# Side-chain replacements in a minibinder against cyclic pyranopterin monophosphate synthase

The target was cyclic pyranopterin monophosphate synthase from a Clostridia bacterium, and the starting design was a 63-residue minibinder.

Target sequence: MSSLTHFDETGRARMVNVGGKHDTQRVAVAEGEILMKPETIQLIKSGEIAKGDVLAVAQVAGIMAAKETNRLIPMCHPLLLEGVKMSFEIEEVNNRVIARAEISLTGKTGVEMEAMTGVSIALLTIYDMCKAVDKEMTITGIKLTKKTGGKSGTFIRGGDK

Starting binder sequence: MSLYDSPEIKKQLKAIVLRQAKRQGKNPDPEEITKDEAIDFIDKSKDLTDSAKEFLKRVIRNA

Backbone model:
């Protein structure tokens, strides 16, 4: 995309940077899970550890971690994220909490590492907050589930065989 | 730019503080909550662990 000329408030011409390559909307979705005892799941649901507050604290931590990925993963550059969405599902049947991060920006760089880092730190935060009552929790299954907006198109885990 | 200047972090902190205020029988104006008030709501929580309180108070102070 070529640069465009525009006049600023002083009347001077300036170039609007539209980049040499088109910015696209880039979305990445990651998921992961933490396995725990049934009683630990109940404490999270009932709020005895904190009703929704374990998950709320983990949400803040995960969002912060996604935004700080360039400080944690050496090959990642600083990015201005536009959407950072962190959610959780409590799955009593399987004694687990599933974390999901959806990260978006408009730009030339994908955000899969930011999504993965956000999930990772959110799950570690749940571990840290619950470890007094459950010492055998297992974090597993951290993975990219969807990526869009790159030159190679859309990736959906399990959608292309 | 500081991590704590993030609009998204500030939004999530506000949501947590309002939830804690509601649990304490309060309904503050979301646009009028000061940092000191937010810290007080967190500190008085009956639901948060001490470490979660210290984490959230640190985030609020730096936001």
């Amino acid at each position: 995309m070529s640069s465009l000329t525009h006049f600023d408030e002083t009347g001077r011409a300036r170039m609007v940077n539209v980049g040499g390559k088109h910015d696209t909307q880039r979305v990445a979705v990651a998921e992961g899970e933490i396995l725990m005892k049934p009683e630990t799941i109940q404490l999270i649901k009932s709020g005895e550890i904190a009703k929704g507050d374990v998950l709320a604290v983990a949400q803040v931590a995960g969002i912060m971690a996604a935004k700080e990925t360039n400080r944690l993963i050496p090959m990642c550059h600083p990015l201005l994220l536009e959407g950072v969405k962190m959610s959780f599902e409590i799955e009593e049947v399987n004694n687990r909490v599933i974390a999901r991060a959806e990260i978006s920006l408009t730009g030339k760089t994908g955000v899969e590492m930011e999504a993965m880092t956000g999930v990772s730190i959110a799950l570690l935060t749940i571990y840290d907050m619950c470890k007094a009552v459950d010492k055998e929790m297992t974090i597993t299954g951290i993975k990219l589930t969807k990526k869009t907006g790159g030159k190679s198109g859309t990736f959906i885990r399990g959608g292309d065989k | 730019m500081s991590l704590y200047d993030s609009p998204e972090i500030k939004k999530q902190l506000k949501a947590i503080v309002l939830r804690q205020a509601k649990r304490q029988g309060k309904n503050p104006d979301p646009e009028e909550i000061t940092k000191d008030e937010a810290i007080d709501f967190i500190d008085k929580s009956k639901d948060l662990t001490d470490s979660a309180k210290e984490f959230l108070k640190r985030v609020i102070r730096n936001a």

All structures and effects described here came from computation, not measurement.

The binder lay against a helical stretch of the target. Its first helix ran from Ile9, on target Ile63 and Met64, past Ile16, on target Ala56, to Arg19, Gln20 and Arg23, gathered around target Asp53. Its N-terminal loop rested on target Met64, Lys67 and Glu68, while its third helix covered target Val57, Val60, Ala61 and Met64.

Every replacement was made in the binder, and each variant was built from and compared with the best design so far, the incumbent.

## Threonine in place of Asp47

This variant ranked higher than the starting design and became the incumbent. Binder Asp47, in a loop, had rested on target Ala50 with its negative charge close to target Asp53. The neutral threonine only grazed this region, so the gain probably came from relieving charge repulsion.

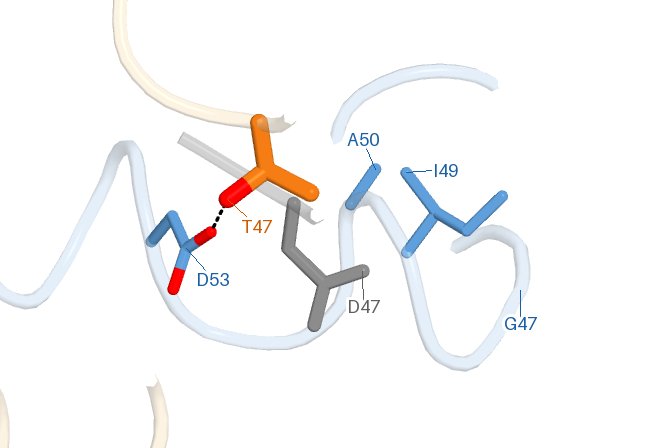
Threonine in place of Asp47 near target Ala50 and Asp53, with the old side chain gray, the new one orange and target residues blue. Dashes in these pictures mark polar contacts in a single prediction; the text counts only contacts that most of the models share.

## Glycine in place of Ser51, isoleucine in place of Leu56

The pair scored level with the incumbent and was not kept. In the third helix, isoleucine lay against target Val57 just as leucine had, while glycine gave up the serine's hydrogen bond to target Asp128. That bond apparently mattered little, unless the two effects cancelled.

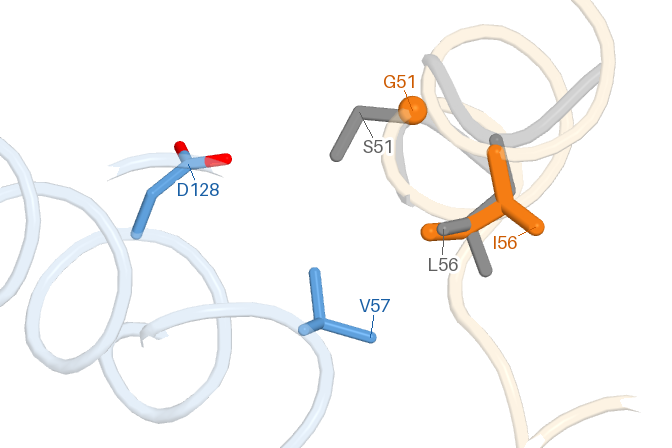
Glycine in place of Ser51 and isoleucine in place of Leu56, with target Val57 and Asp128.

## Glutamine in place of Arg19, alanine in place of Phe55

These replacements were predicted to be severely damaging. Binder Arg19 had formed a salt bridge with target Asp53, and binder Phe55 had covered target Val57, Val60, Ala61 and Met64. The variant could not be placed reliably on the target. Losing either the charge or the hydrophobic bulk might explain this.

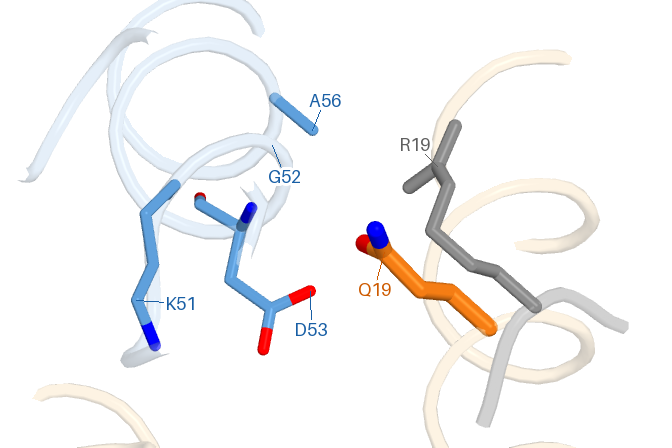
Glutamine in place of Arg19, with target Lys51, Gly52, Asp53 and Ala56.

## Alanine in place of Gln12, glutamine in place of Arg23, tryptophan in place of Leu48

The variant ranked lower, and its position on the target was uncertain. In the incumbent, Gln12 had leaned on target Gln59, Arg23 had hydrogen-bonded to the backbone of target Lys51, and loop residue Leu48 had touched target Asp53. Lost contacts or crowding by the large indole ring were possible causes, but could not be separated.

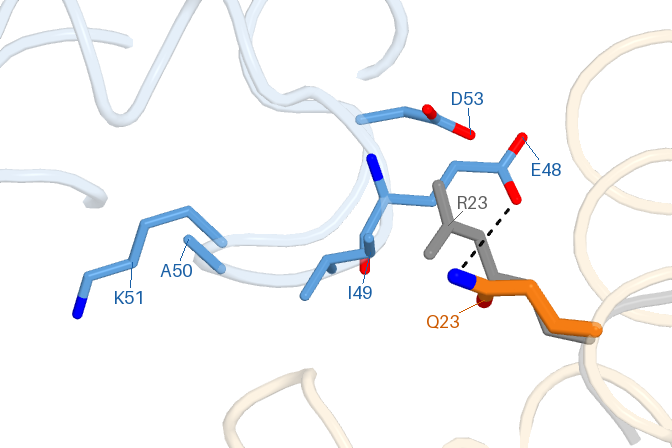
Glutamine in place of Arg23, with target Ile49, Ala50, Lys51 and Asp53.

## Serine in place of Ile16, alanine in place of Gln20

This pair scored far below the incumbent and yielded no trustworthy arrangement of the complex. Binder Ile16 had sat against target Ala56, and binder Gln20 had hydrogen-bonded to target Asp53. The shorter side chains presumably left neighbouring turns of the first helix without their usual support.

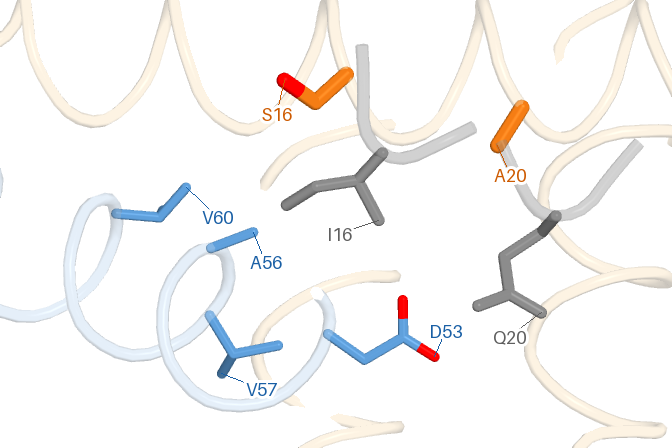
Serine in place of Ile16 and alanine in place of Gln20, laid onto the earlier design's pose beside target Asp53, Ala56, Val57 and Val60.

## Glycine in place of Glu54, leucine in place of Phe55

The variant ranked better and took over as incumbent. Position 54 made no lasting target contact before or after. Leucine kept only target Ala61 from the phenylalanine's broad footprint, but binder Thr49 now hydrogen-bonded to target Asp128 and nestled against Met129. The smaller side chain may have let the binder settle differently, although the glycine could also have contributed.

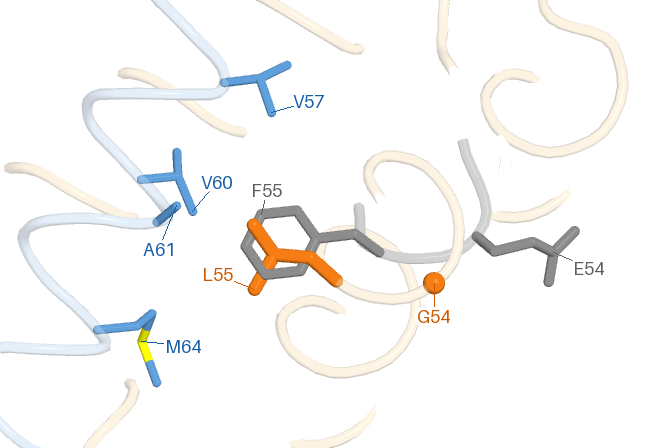
Glycine in place of Glu54 and leucine in place of Phe55, with target Val57, Val60, Ala61 and Met64.

## Glutamine in place of Glu8, methionine in place of Arg23

Together these were predicted to be advantageous, and both were carried forward. Binder Gln8 kept the contact with target Ile63, added Gln59 and hydrogen-bonded to the backbone of target Met86. Binder Met23 exchanged a salt bridge with target Asp53 for nonpolar contact with target Ile49. Binder Ile16 also reached Asp53 as Leu48 drew away. Arginine at position 23 thus appeared dispensable.

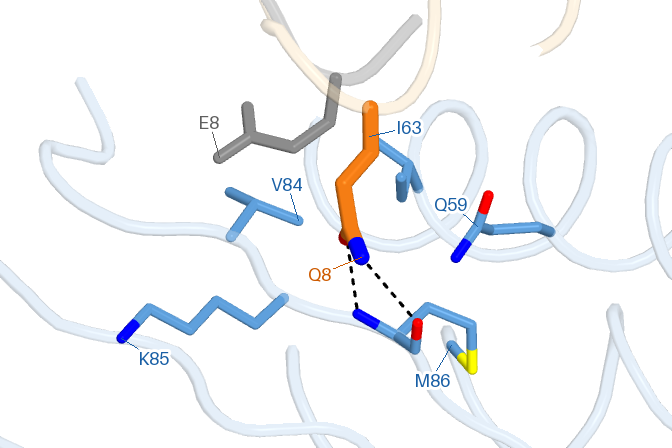
Glutamine in place of Glu8, with target Gln59, Ile63, Val84 and Met86.

## Serine in place of Met1, aspartate in place of Ser6, valine in place of Ile9

The variant scored above the incumbent and succeeded it. Binder Ser6 had only brushed target Ile63 and Lys67, whereas aspartate sat against both and formed a salt bridge with the lysine, a plausible source of the gain. Valine retained target Ile63 but lost Val60 and Met64, and position 1 remained peripheral. Binder Gln8 also gained hydrogen bonds to target Gln59 and the Val84 backbone.

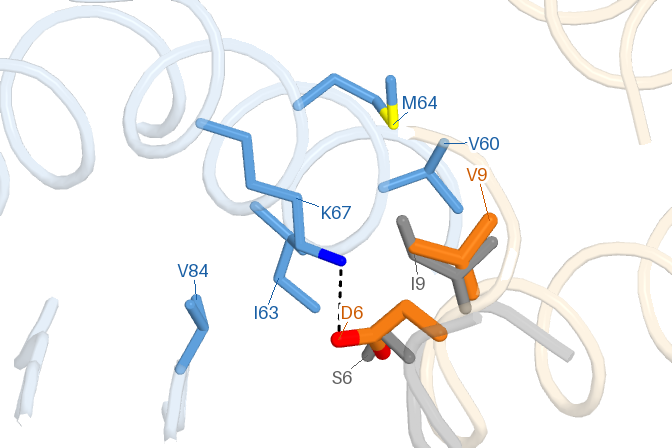
Aspartate in place of Ser6 and valine in place of Ile9, with target Val60, Ile63, Met64 and Lys67.

## Alanine in place of Val9, tyrosine in place of Arg19, histidine in place of Arg58, alanine in place of Val59

This combination ranked far worse. Tyrosine still touched target Asp53 but could not supply the salt bridge, and histidine lay on target Met64 without Arg58's bridge to target Glu68. Binder Ala9 kept target Ile63, while binder Ala59 hardly reached Met64. Binder Tyr4 also left Met64, and Gln8 lost hydrogen bonds. The missing charge pairs were likely contributors, though neither was tested alone.

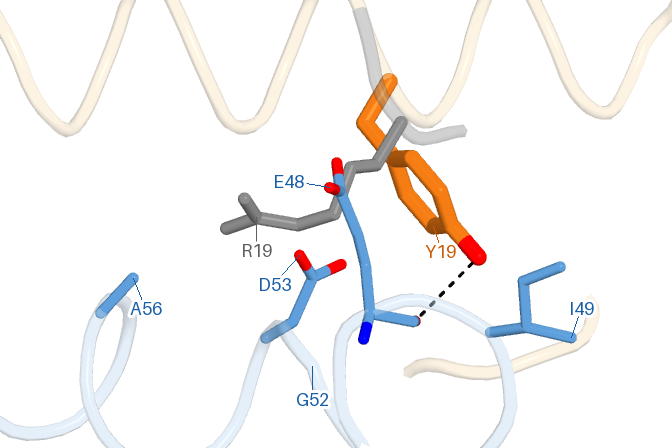
Tyrosine in place of Arg19, with target Ile49, Gly52, Asp53 and Ala56.

## Methionine in place of Leu55

The replacement was predicted to be tolerated but brought no gain, so leucine stayed. In the incumbent, Leu55 lay on target Val60 and Ala61, and methionine did the same. This nonpolar patch seemed to accept either medium-sized hydrophobic side chain.

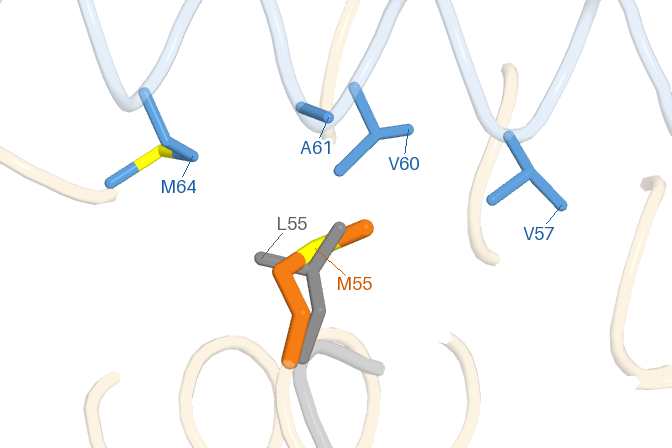
Methionine in place of Leu55, with target Val57, Val60, Ala61 and Met64.

## Asparagine in place of Met23, serine in place of Thr47

The ranking hardly moved, and the incumbent stood. Binder Met23 had rested on target Ile49 and binder Thr47, by now, on target Ala50, whereas their successors only skimmed the surface. These edge contacts apparently counted for little, and serine, like threonine, put no negative charge near target Asp53.

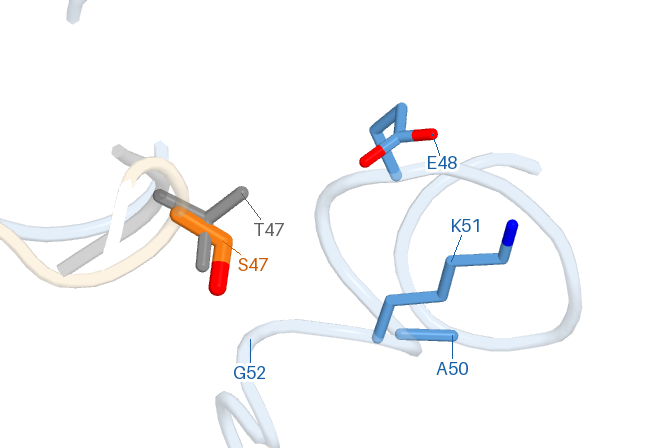
Serine in place of Thr47, with target Glu48, Ala50, Lys51 and Gly52.

## Tryptophan in place of Tyr4, asparagine in place of Gln12, isoleucine in place of Leu48

The variant ranked far lower. Tryptophan lost the tyrosine's hold on target Met64. Asparagine preserved the hydrogen bond to target Gln59 but, being shorter, no longer fitted against Ala56 and Gln59. Position 48 remained marginal. Binder Asp6 and Leu55 also lost packing on target Lys67 and Val60 respectively, suggesting that similar side chains could still disturb the wider fit.

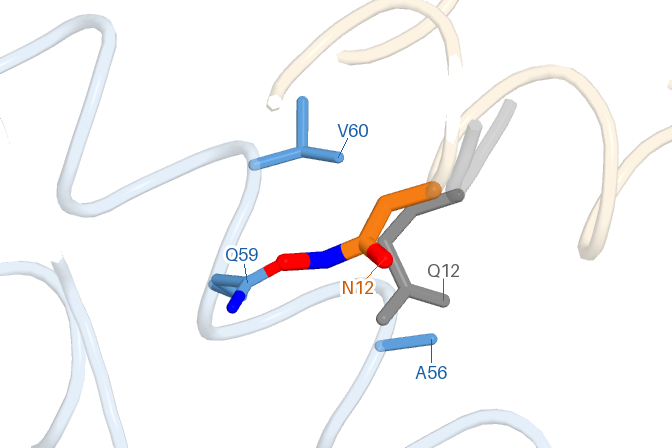
Asparagine in place of Gln12, with target Ala56, Gln59 and Val60.

## Tyrosine in place of Leu3, alanine in place of Ile16

The pair was predicted to be strongly damaging and left the binder's placement in doubt. Binder Leu3 had touched target Met64, Lys67 and Glu68, with a backbone hydrogen bond to Lys67. Binder Ile16 had spanned target Asp53, Ala56 and Val57. A small residue at position 16 had again accompanied a steep fall, hinting that bulk was needed there, although the tyrosine might have shared the blame.

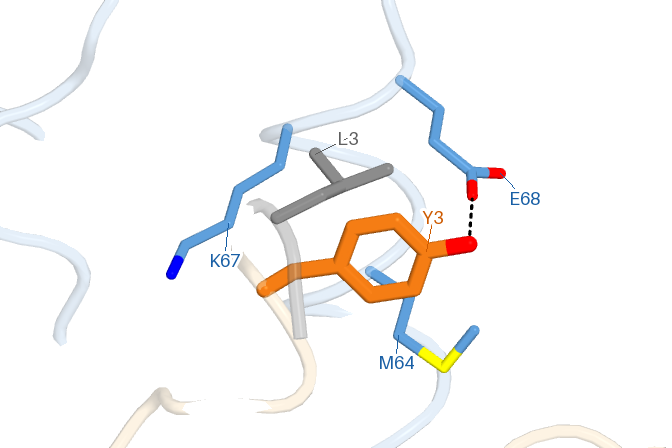
Tyrosine in place of Leu3, with target Met64, Lys67 and Glu68.

## Proline in place of Leu3, glutamate in place of Gln8, valine in place of Pro28, serine in place of Ala63

This variant ranked higher and became the incumbent. Proline kept only target Lys67, and the restored glutamate gave up the glutamine's hydrogen bonds. Binder loop positions 28 and 63 had no persistent target contacts. Although binder Val9 gained target Met64, the contacts did not readily explain the improvement.

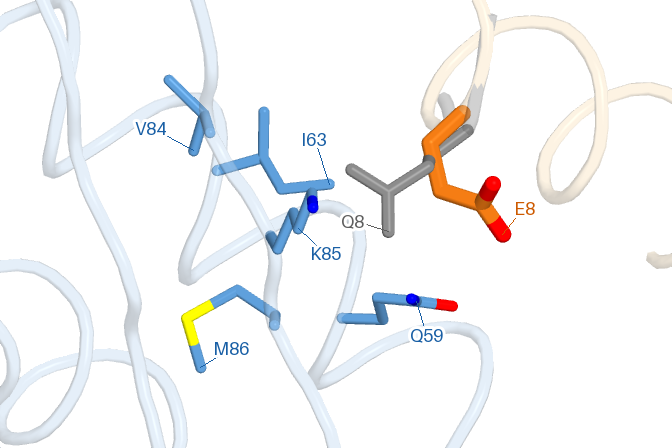
Glutamate in place of Gln8, with target Gln59, Ile63, Val84 and Met86.

## Serine in place of Thr49, glycine in place of Ser51

The variant scored about the same and was set aside. Serine at binder position 49 preserved the hydrogen bond to target Asp128 and the contact with Met129, suggesting that threonine's methyl group was unnecessary. Binder position 51 only grazed Asp128 in either form.

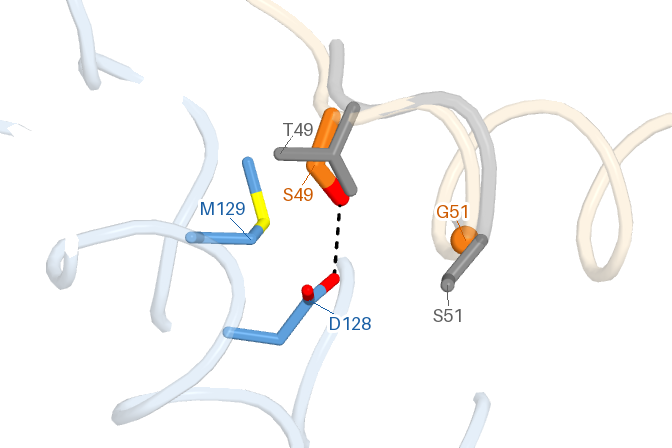
Serine in place of Thr49 and glycine in place of Ser51, with target Asp128 and Met129.

## Glycine in place of Ser51

On its own, this replacement was predicted to be neutral, and the incumbent remained. Binder Ser51 made only slight contact with target Asp128 at this stage, so removing its side chain presumably cost little.

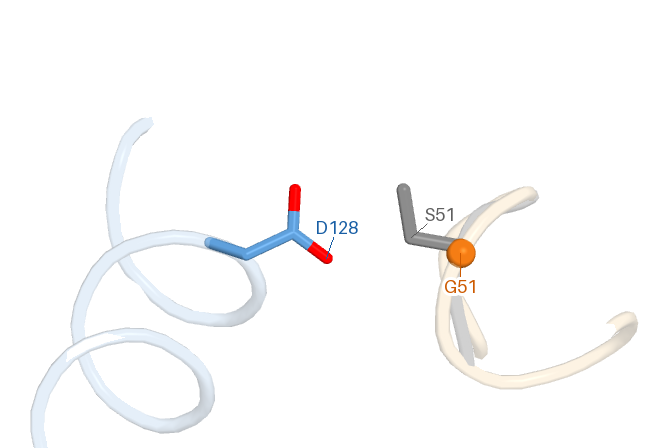
Glycine in place of Ser51, with target Asp128.

## Phenylalanine in place of Asp6

The variant ranked worse and was dropped. The ring touched target Lys67, Leu81, Glu82 and Val84, but the salt bridge to Lys67 and the contact with Ile63 vanished. Binder Tyr4 gained a hydrogen bond to target Glu68, and binder Gln12 reached target Val60. Even so, charge pairing appeared to be worth more here than a wider footprint.

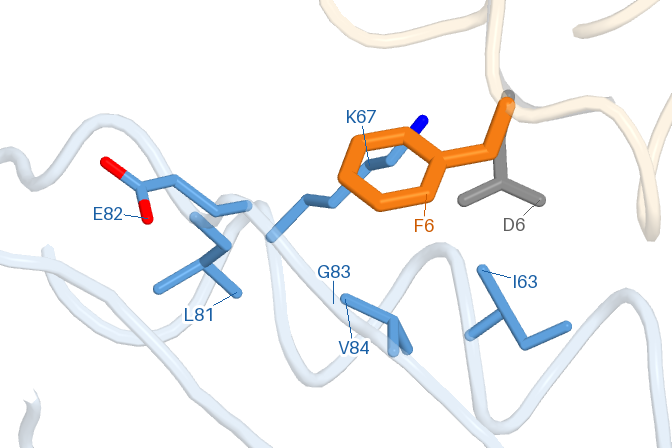
Phenylalanine in place of Asp6, with target Ile63, Lys67, Leu81, Glu82 and Val84.

## The final design and the target's preferences

The best design was the variant that introduced Pro3, Val28 and Ser63 and restored Glu8. It also carried Ser1, Asp6, Val9, Met23, Thr47, Gly54 and Leu55. It ranked far above the start, and its interface was modelled with confidence.

Final binder sequence: SSPYDDPEVKKQLKAIVLRQAKMQGKNVDPEEITKDEAIDFIDKSKTLTDSAKGLLKRVIRNS

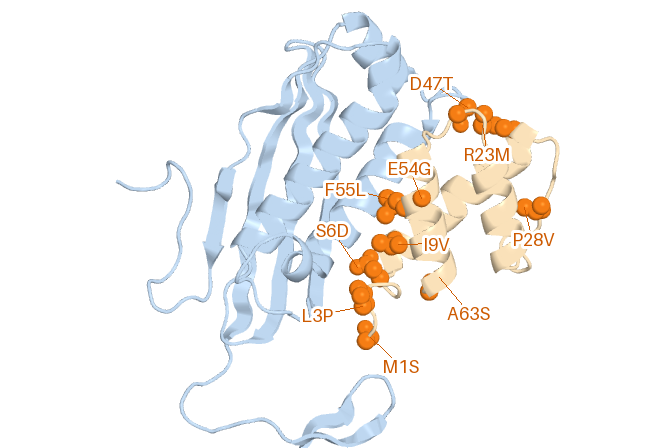
The final complex, with the target pale blue, the binder pale orange and side chains that differ from the start as orange spheres.

The predictions favored a hydrophobic centre bordered by complementary charges. Binder Tyr4, Val9, Ile16, Leu55 and Val59 covered the target's nonpolar strip from Ala56 to Met64, with methionine serving equally well at position 55. Around it, binder Asp6 paired with target Lys67, Arg19 and Gln20 with target Asp53, and Arg58 with target Glu68. Binder Gln12 hydrogen-bonded to target Gln59, and either threonine or serine at binder position 49 served target Asp128. Binder positions 23 and 51 were permissive.

Single replacements argued against aspartate at binder position 47, near target Asp53, and against trading Asp6 for phenylalanine. Less certainly, because the changes came in combination, the predictions favored keeping Tyr4, Gln12 and Arg19 and avoiding very small side chains at binder positions 16 and 55.